# A Minibinder for an FHA Domain, Substitution by Substitution

The target was an FHA (forkhead-associated) domain-containing protein from the bacterial family Gemmataceae, possibly represented by just one domain. The site comprised a set of β-strands, bearing aliphatic side chains and arginines, and their adjoining loops.

Target sequence: MRARLVSADGGPAIDLTKDMTLFGRDEDCDVRLEHKSVSKLHCVIVKTDGLLLLRDLGSTNGTRVNGQRVRRAALLPNDALAVANLKFVVKFGAELEKEDAEAGAKAKNDALAAQLRRNALPDVYPEPKTPKG

Starting minibinder, 90 residues: QSRLAREFQEFASRSDDSPISEENAKKALKAINDFLELAKSGDENAYDIFFENLKEIDFDSENIMFEFLFLGVLASGSDYEKFAEYIRRR

Structure prediction before any mutation:
Amino acid sequence: MRARLVSADGGPAIDLTKDMTLFGRDEDCDVRLEHKSVSKLHCVIVKTDGLLLLRDLGSTNGTRVNGQRVRRAALLPNDALAVANLKFVVKFGAELEKEDAEAGAKAKNDALAAQLRRNALPDVYPEPKTPKG
Amino acid sequence: QSRLAREFQEFASRSDDSPISEENAKKALKAINDFLELAKSGDENAYDIFFENLKEIDFDSENIMFEFLFLGVLASGSDYEKFAEYIRRR
């Protein structure tokens, strides 16, 4: 799956070519965002089977999807993503993969994304089955 | 896939918001990257190595460790059946 972040400020687009992409000010980040409002390790985006999964890494100024501060979210095509004050628009499959990328696949991704977004304020978990190592 | 994603979502909704130190985040991300290479090569020990590497990180909570476990598994191509089988064997 091809995925891209288009800068809302006219900057260069960011291709998400890796399965996991680290964003932040730190020199070891995959996408180094040299802006003072961006944390050293700000967030990661995981690209998996038709989904983009975002995890904020405890950033000071937050990571926002469509204006809402999140710790975790599934990203949908055309979502507005803000890494601190840096704004992007999310595009899947070189933003041109298909306007109608298969109605079923889109519906499945939308449902999963809505589930993940509801975790923005978590308080209760099922007890995990702890693997024995 | 929808079962694994649901389990991740419910698990993640219970995760606390404890900060992750820069050092621990780097270790966790390195562990994920190492796992992706092992899984890509078909190493049958990839899951065990990944889990052990995450266990060695001094996270503030076990829930944070499991979040990174899920992220790495999903990044590896989200083979729900392989992950489910691994969990059953443990």

All structures and binding effects described here were computed, not measured in a laboratory. Each mutant was made from the incumbent, the best design up to that point, and compared with it.

## 1. L29E

L29, in binder helix 2, rested against target residues M20, L22 and V44. Replacing it with glutamate was predicted to weaken binding greatly, and the starting design stayed. The mutant had no reliable placement on the target, probably because burying a carboxylate among nonpolar side chains strips away its water without offering a partner.

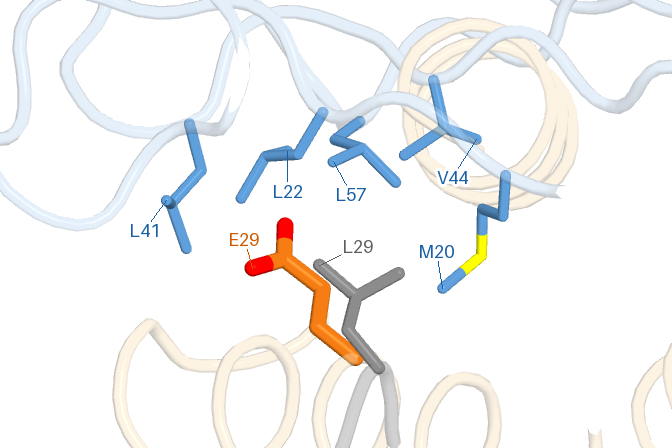
L29E, overlaid on the earlier pose near target M20, L22 and V44, with the old side chain gray, the new one orange and target residues blue. In every panel, a dashed line is a polar contact in that particular model; the discussion ignores those that don't recur across predictions.

## 2. F11L

Leucine replaced F11, a helix 1 residue with no consistent target contact. Predicted binding was essentially unchanged, and the substitution was dropped. Leucine found no lasting partner either. As the pose shifted, binder D17 gained a salt bridge to target R72 while binder L74 left target L53, changes that may have offset each other.

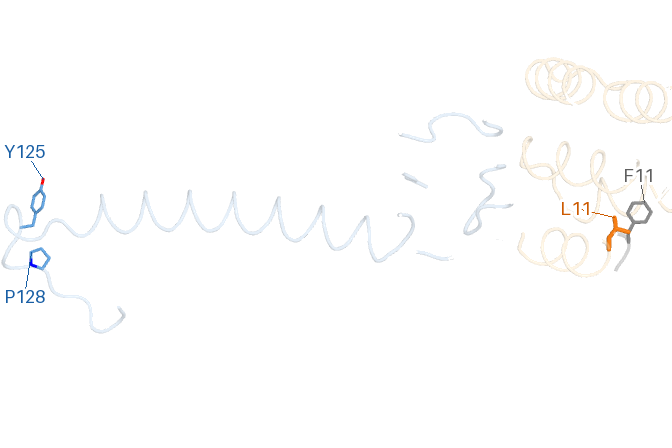
F11L, shown with target Y125 and P128.

## 3. E67K

In binder helix 4, E67 formed salt bridges with target R55 and R72. Reversing its charge with lysine was predicted to weaken binding severely, so glutamate was retained. No dependable pose emerged. The likely cause was the loss of both bridges, compounded by repulsion between lysine and the arginines.

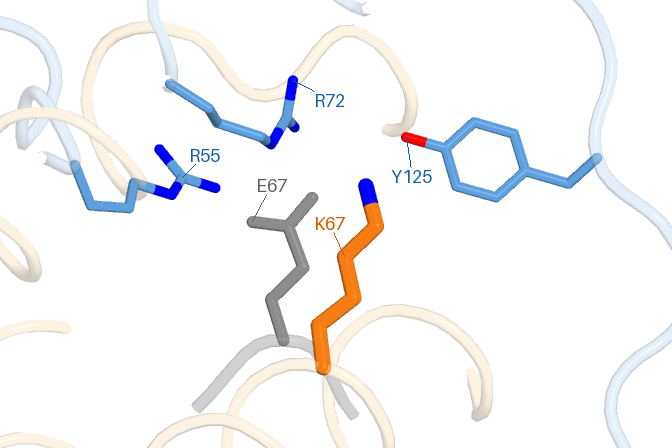
E67K, overlaid on the earlier pose beside target R55, R72 and Y125.

## 4. A75V

Binder A75, also in helix 4, lay against target D19 and V46. With valine there, predicted binding weakened sharply, and the incumbent stood. The complex could not be modelled with confidence. Valine is nonpolar too, but its branched side chain may have been too bulky for the space, and it suits a helix less well.

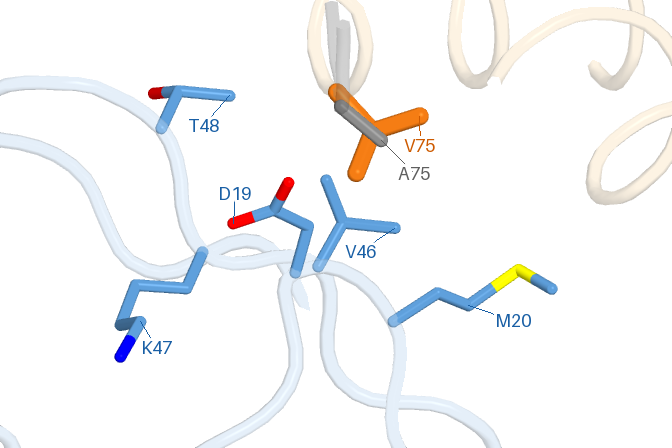
A75V among target D19, M20, V46, K47 and T48.

## 5. L29T

Threonine took the place of the binder leucine that covered target M20, L22 and V44. The mutant was predicted to bind far more weakly and was discarded. Its position on the target was uncertain. Since threonine is uncharged, the results at this position suggested a need for leucine's reach and nonpolar surface, beyond simple neutrality.

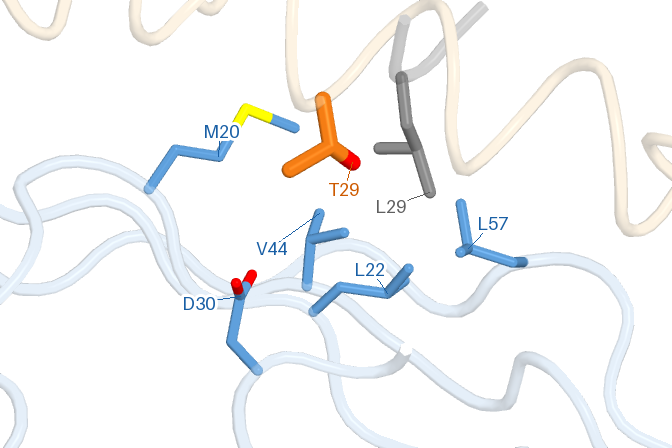
L29T, with target residues including M20, L22 and V44.

## 6. Q1S

The binder's first residue, a glutamine that grazed target D49, became serine. This substitution was predicted to strengthen binding, and the mutant became the incumbent. Serine itself held no steady contact. In the shifted pose, binder D17 gained a salt bridge to target R72, binder A12 lost its backbone hydrogen bond to that arginine, and binder L74 left target L53. F11L had produced similar changes without benefit, so the contacts did not readily explain the gain.

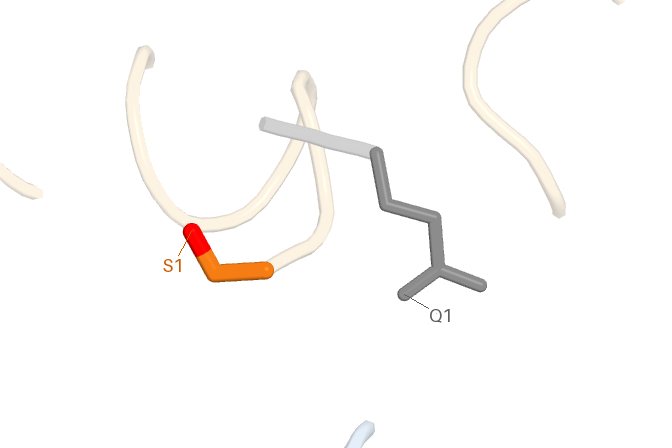
Q1S, with the old binder overlaid on the new pose and no target residue near enough to draw.

## 7. S13E

S13 of binder helix 1, which had no regular target partner, was changed to glutamate. Binding was predicted to stay about the same, and serine was kept. The glutamate likewise did not engage the target, which probably explained the tolerance, although binder E67 lost its packing against target R72.

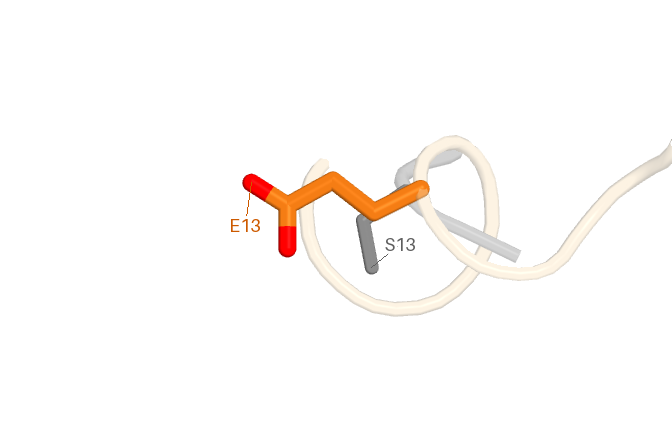
S13E, with no target residue within drawing range.

## 8. A5V

Valine was substituted for A5, which brushed target L51 from helix 1. The change was predicted to be roughly neutral and was not carried forward. Valine settled against target L51 and L53, but binder F8 lost its hold on L53. One hydrophobic contact had apparently been traded for another.

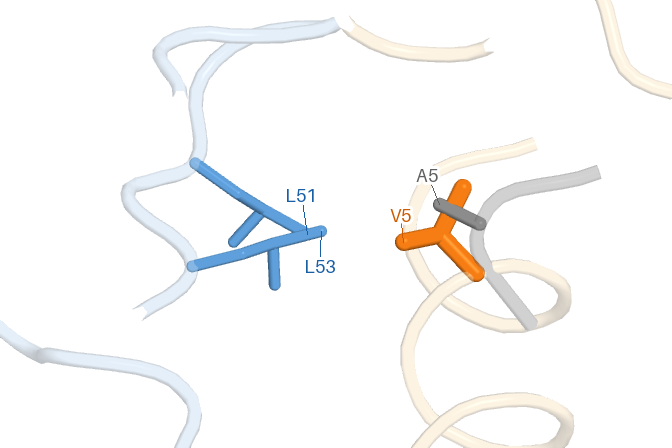
A5V beside target L51 and L53.

## 9. A75E

Glutamate replaced the binder alanine next to target D19 and V46. A large loss of binding was predicted, leaving the incumbent in place. The mutant adopted no trustworthy pose. Like valine, glutamate may have been too large, and it would also have brought negative charge close to the target's aspartate.

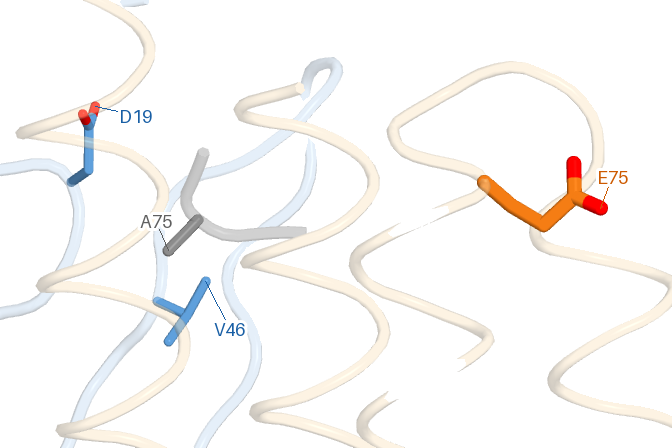
A75E, overlaid on the earlier pose at target D19 and V46.

## 10. D16Q

In the incumbent, loop residue D16 made a backbone hydrogen bond with target R72. Glutamine here was predicted to weaken binding markedly and was rejected. The pose shifted, Q16 only skimmed the arginine, and neighboring binder D17 lost its salt bridge to it. Although the hydrogen bond involved backbone, the aspartate side chain may have shaped the loop or helped attract R72.

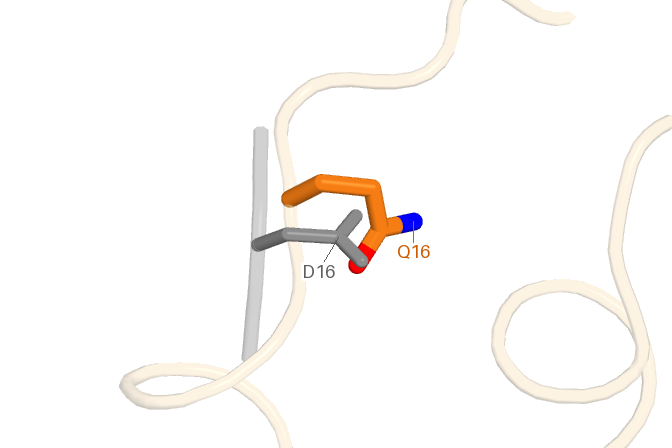
D16Q, with no target residue close enough to show.

## 11. A75G

Changing binder A75 to glycine removed the methyl group that met target D19 and V46. Predicted binding fell steeply, so alanine remained. Glycine made only glancing contact with target D19, V46 and K47. Binder L36 gained contact with target D19, binder L74 moved its packing from target T48 to L53, and binder D16 lost its hydrogen bond to target R72. Together with the valine and glutamate results, this suggested a methyl-sized space, though glycine may also have loosened the helix.

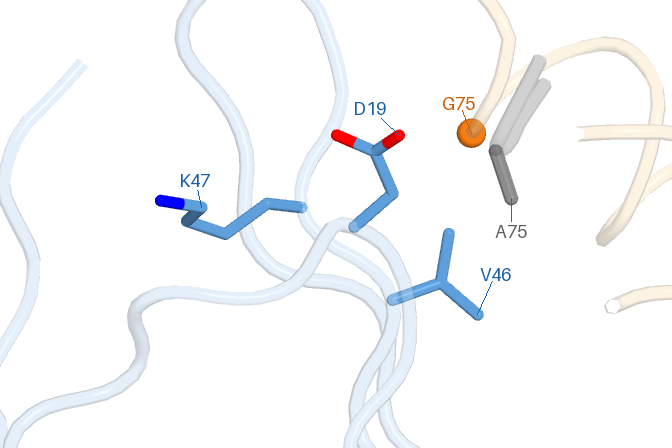
A75G near target D19, V46 and K47.

## 12. E67Q

Glutamine preserved the shape of binder E67, which bridged target R55 and R72, while removing its charge. The substitution was predicted to weaken binding greatly and was set aside. Only a hydrogen bond to R55 was left in place of the salt bridges, and binder D16 lost its bond to R72. The negative charge itself therefore seemed to matter.

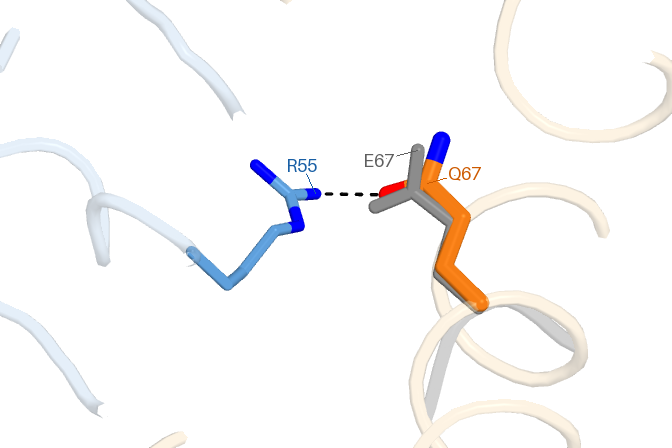
E67Q beside target R55, with the old binder overlaid on the new pose.

## 13. A25L

A25 in binder helix 2, which lightly touched target L41 and L57, was enlarged to leucine. No appreciable change in binding was predicted, and the incumbent held. Leucine packed against both target residues, and in the shifted pose binder D17 gained a salt bridge to target R71. Binder E22, however, lost its packing against target K40 and L41, perhaps cancelling the benefit.

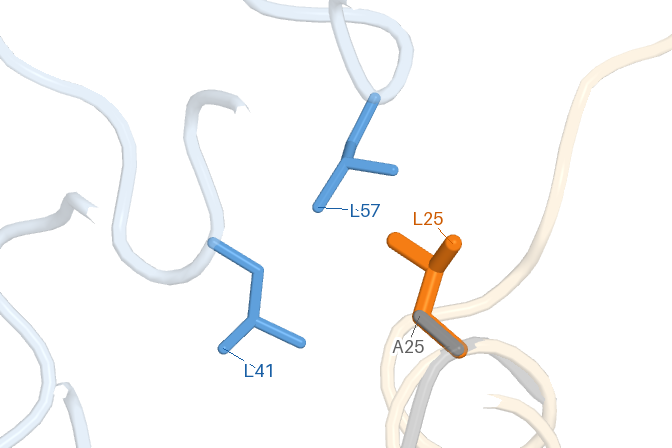
A25L at target L41 and L57, with the old binder overlaid on the new pose.

## 14. L71F

Binder L71, lying against target V46 and R55 from helix 4, was exchanged for phenylalanine. Much weaker binding was predicted, and leucine stayed. The ring kept both partners and also reached target V44 and L53, but the pose moved. Its rigid bulk may have forced a poorer overall fit despite the added contacts.

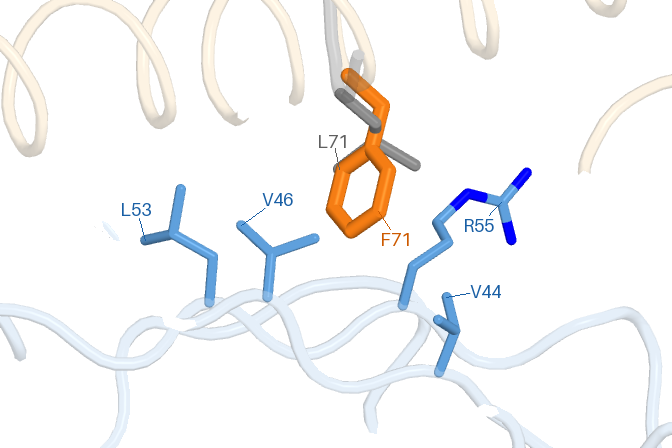
L71F among target V44, V46, L53 and R55, with the old binder overlaid on the new pose.

## 15. F8Y

Tyrosine added a hydroxyl group to F8, which leaned on target L53 from helix 1. Binding was predicted to strengthen, and this mutant, which also carried Q1S, took over as incumbent. Y8 made only marginal contact with target L53 and R72, leaving the improvement unexplained by the contacts. A more polar ring may simply have suited the edge of the interface.

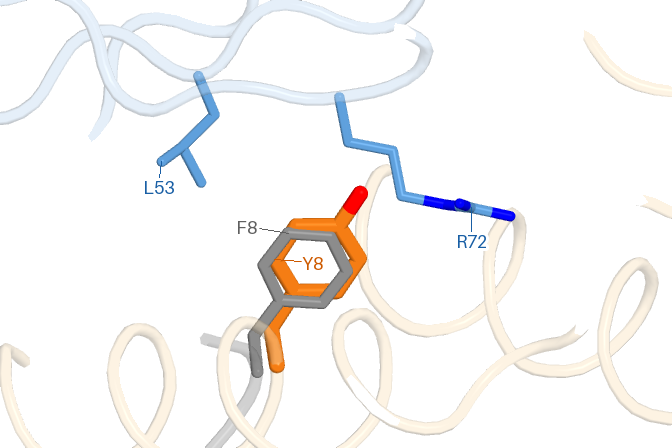
F8Y with target L53 and R72.

## 16. Y8I

The newly installed binder tyrosine, just within reach of target L53 and R72, was changed to isoleucine. Predicted binding hardly differed, so tyrosine was kept. Isoleucine nestled against target L51 and L53, and the shifted pose brought binder F11 and R14 onto target R72. Binder L74 meanwhile lost both its backbone hydrogen bond and its packing with target T48, in what appeared to be an even exchange.

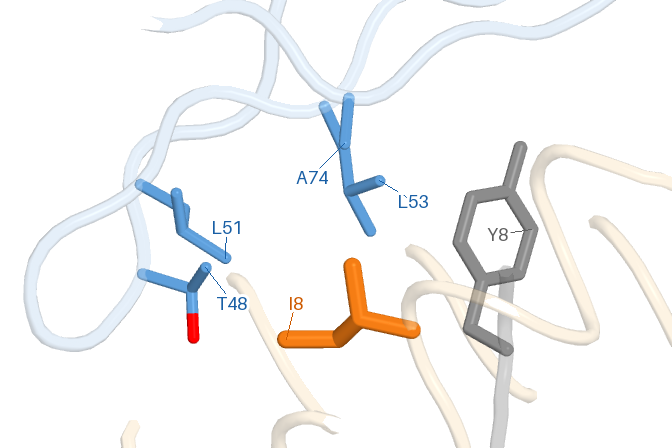
Y8I near target T48, L51, L53 and A74, with the old binder overlaid on the new pose.

## 17. E67W

Tryptophan replaced binder E67, still paired with target R55 and R72. It was predicted to weaken binding drastically and was not adopted. No convincing bound arrangement was found. As with lysine and glutamine, the missing negative charge was the likely cause, possibly aggravated here by bulk.

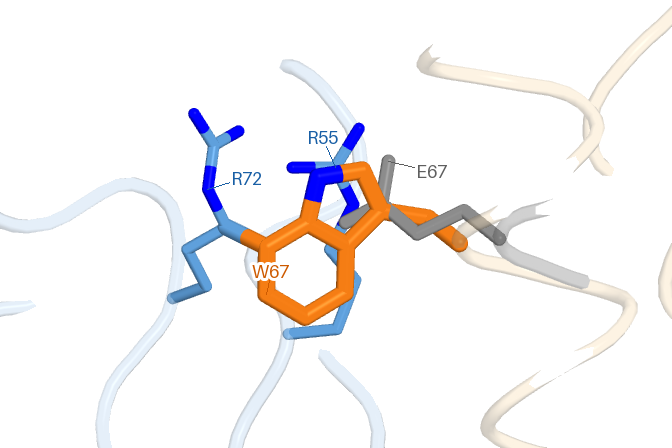
E67W beside target R55 and R72.

## What the Target Favored

The best design carried Q1S and F8Y. It was predicted to bind far more strongly than the starting design, and its interface was modelled with confidence.

Final sequence: SSRLAREYQEFASRSDDSPISEENAKKALKAINDFLELAKSGDENAYDIFFENLKEIDFDSENIMFEFLFLGVLASGSDYEKFAEYIRRR

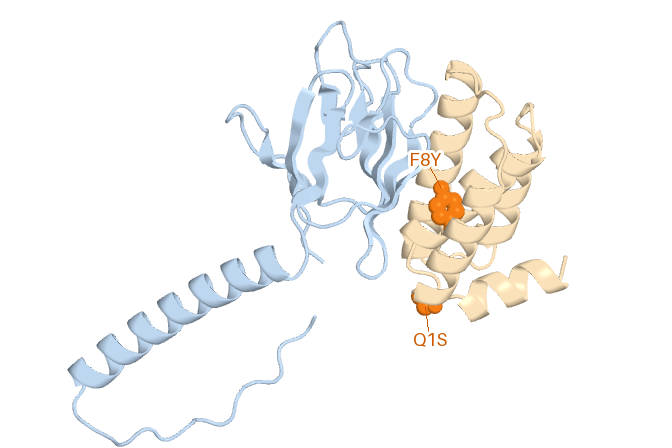
The final complex, with the target pale blue, the binder pale orange and the side chains changed by Q1S and F8Y as orange spheres.

The predictions favored closely fitted aliphatic side chains over the target's strands: binder L29 on target M20, L22 and V44, binder L71 on target V46 and R55, and the small binder A75 beside target D19. Binder I32, F68 and L74 added packing but were never varied. The predictions also favored acidic residues at the target's arginines, with binder E67 bridging R55 and R72 and the binder's D16–D17 loop engaging R72.

At the binder's periphery, serine was preferred to glutamine at position 1, and tyrosine to phenylalanine at 8, where isoleucine did about as well as tyrosine. Positions 5, 11, 13 and 25 tolerated the substitutions tried without predicted gain. The changes to avoid, on this computed evidence, were polar residues at 29, loss of the acid at 16 or 67, aromatic bulk at 71, and anything larger or smaller than alanine at 75.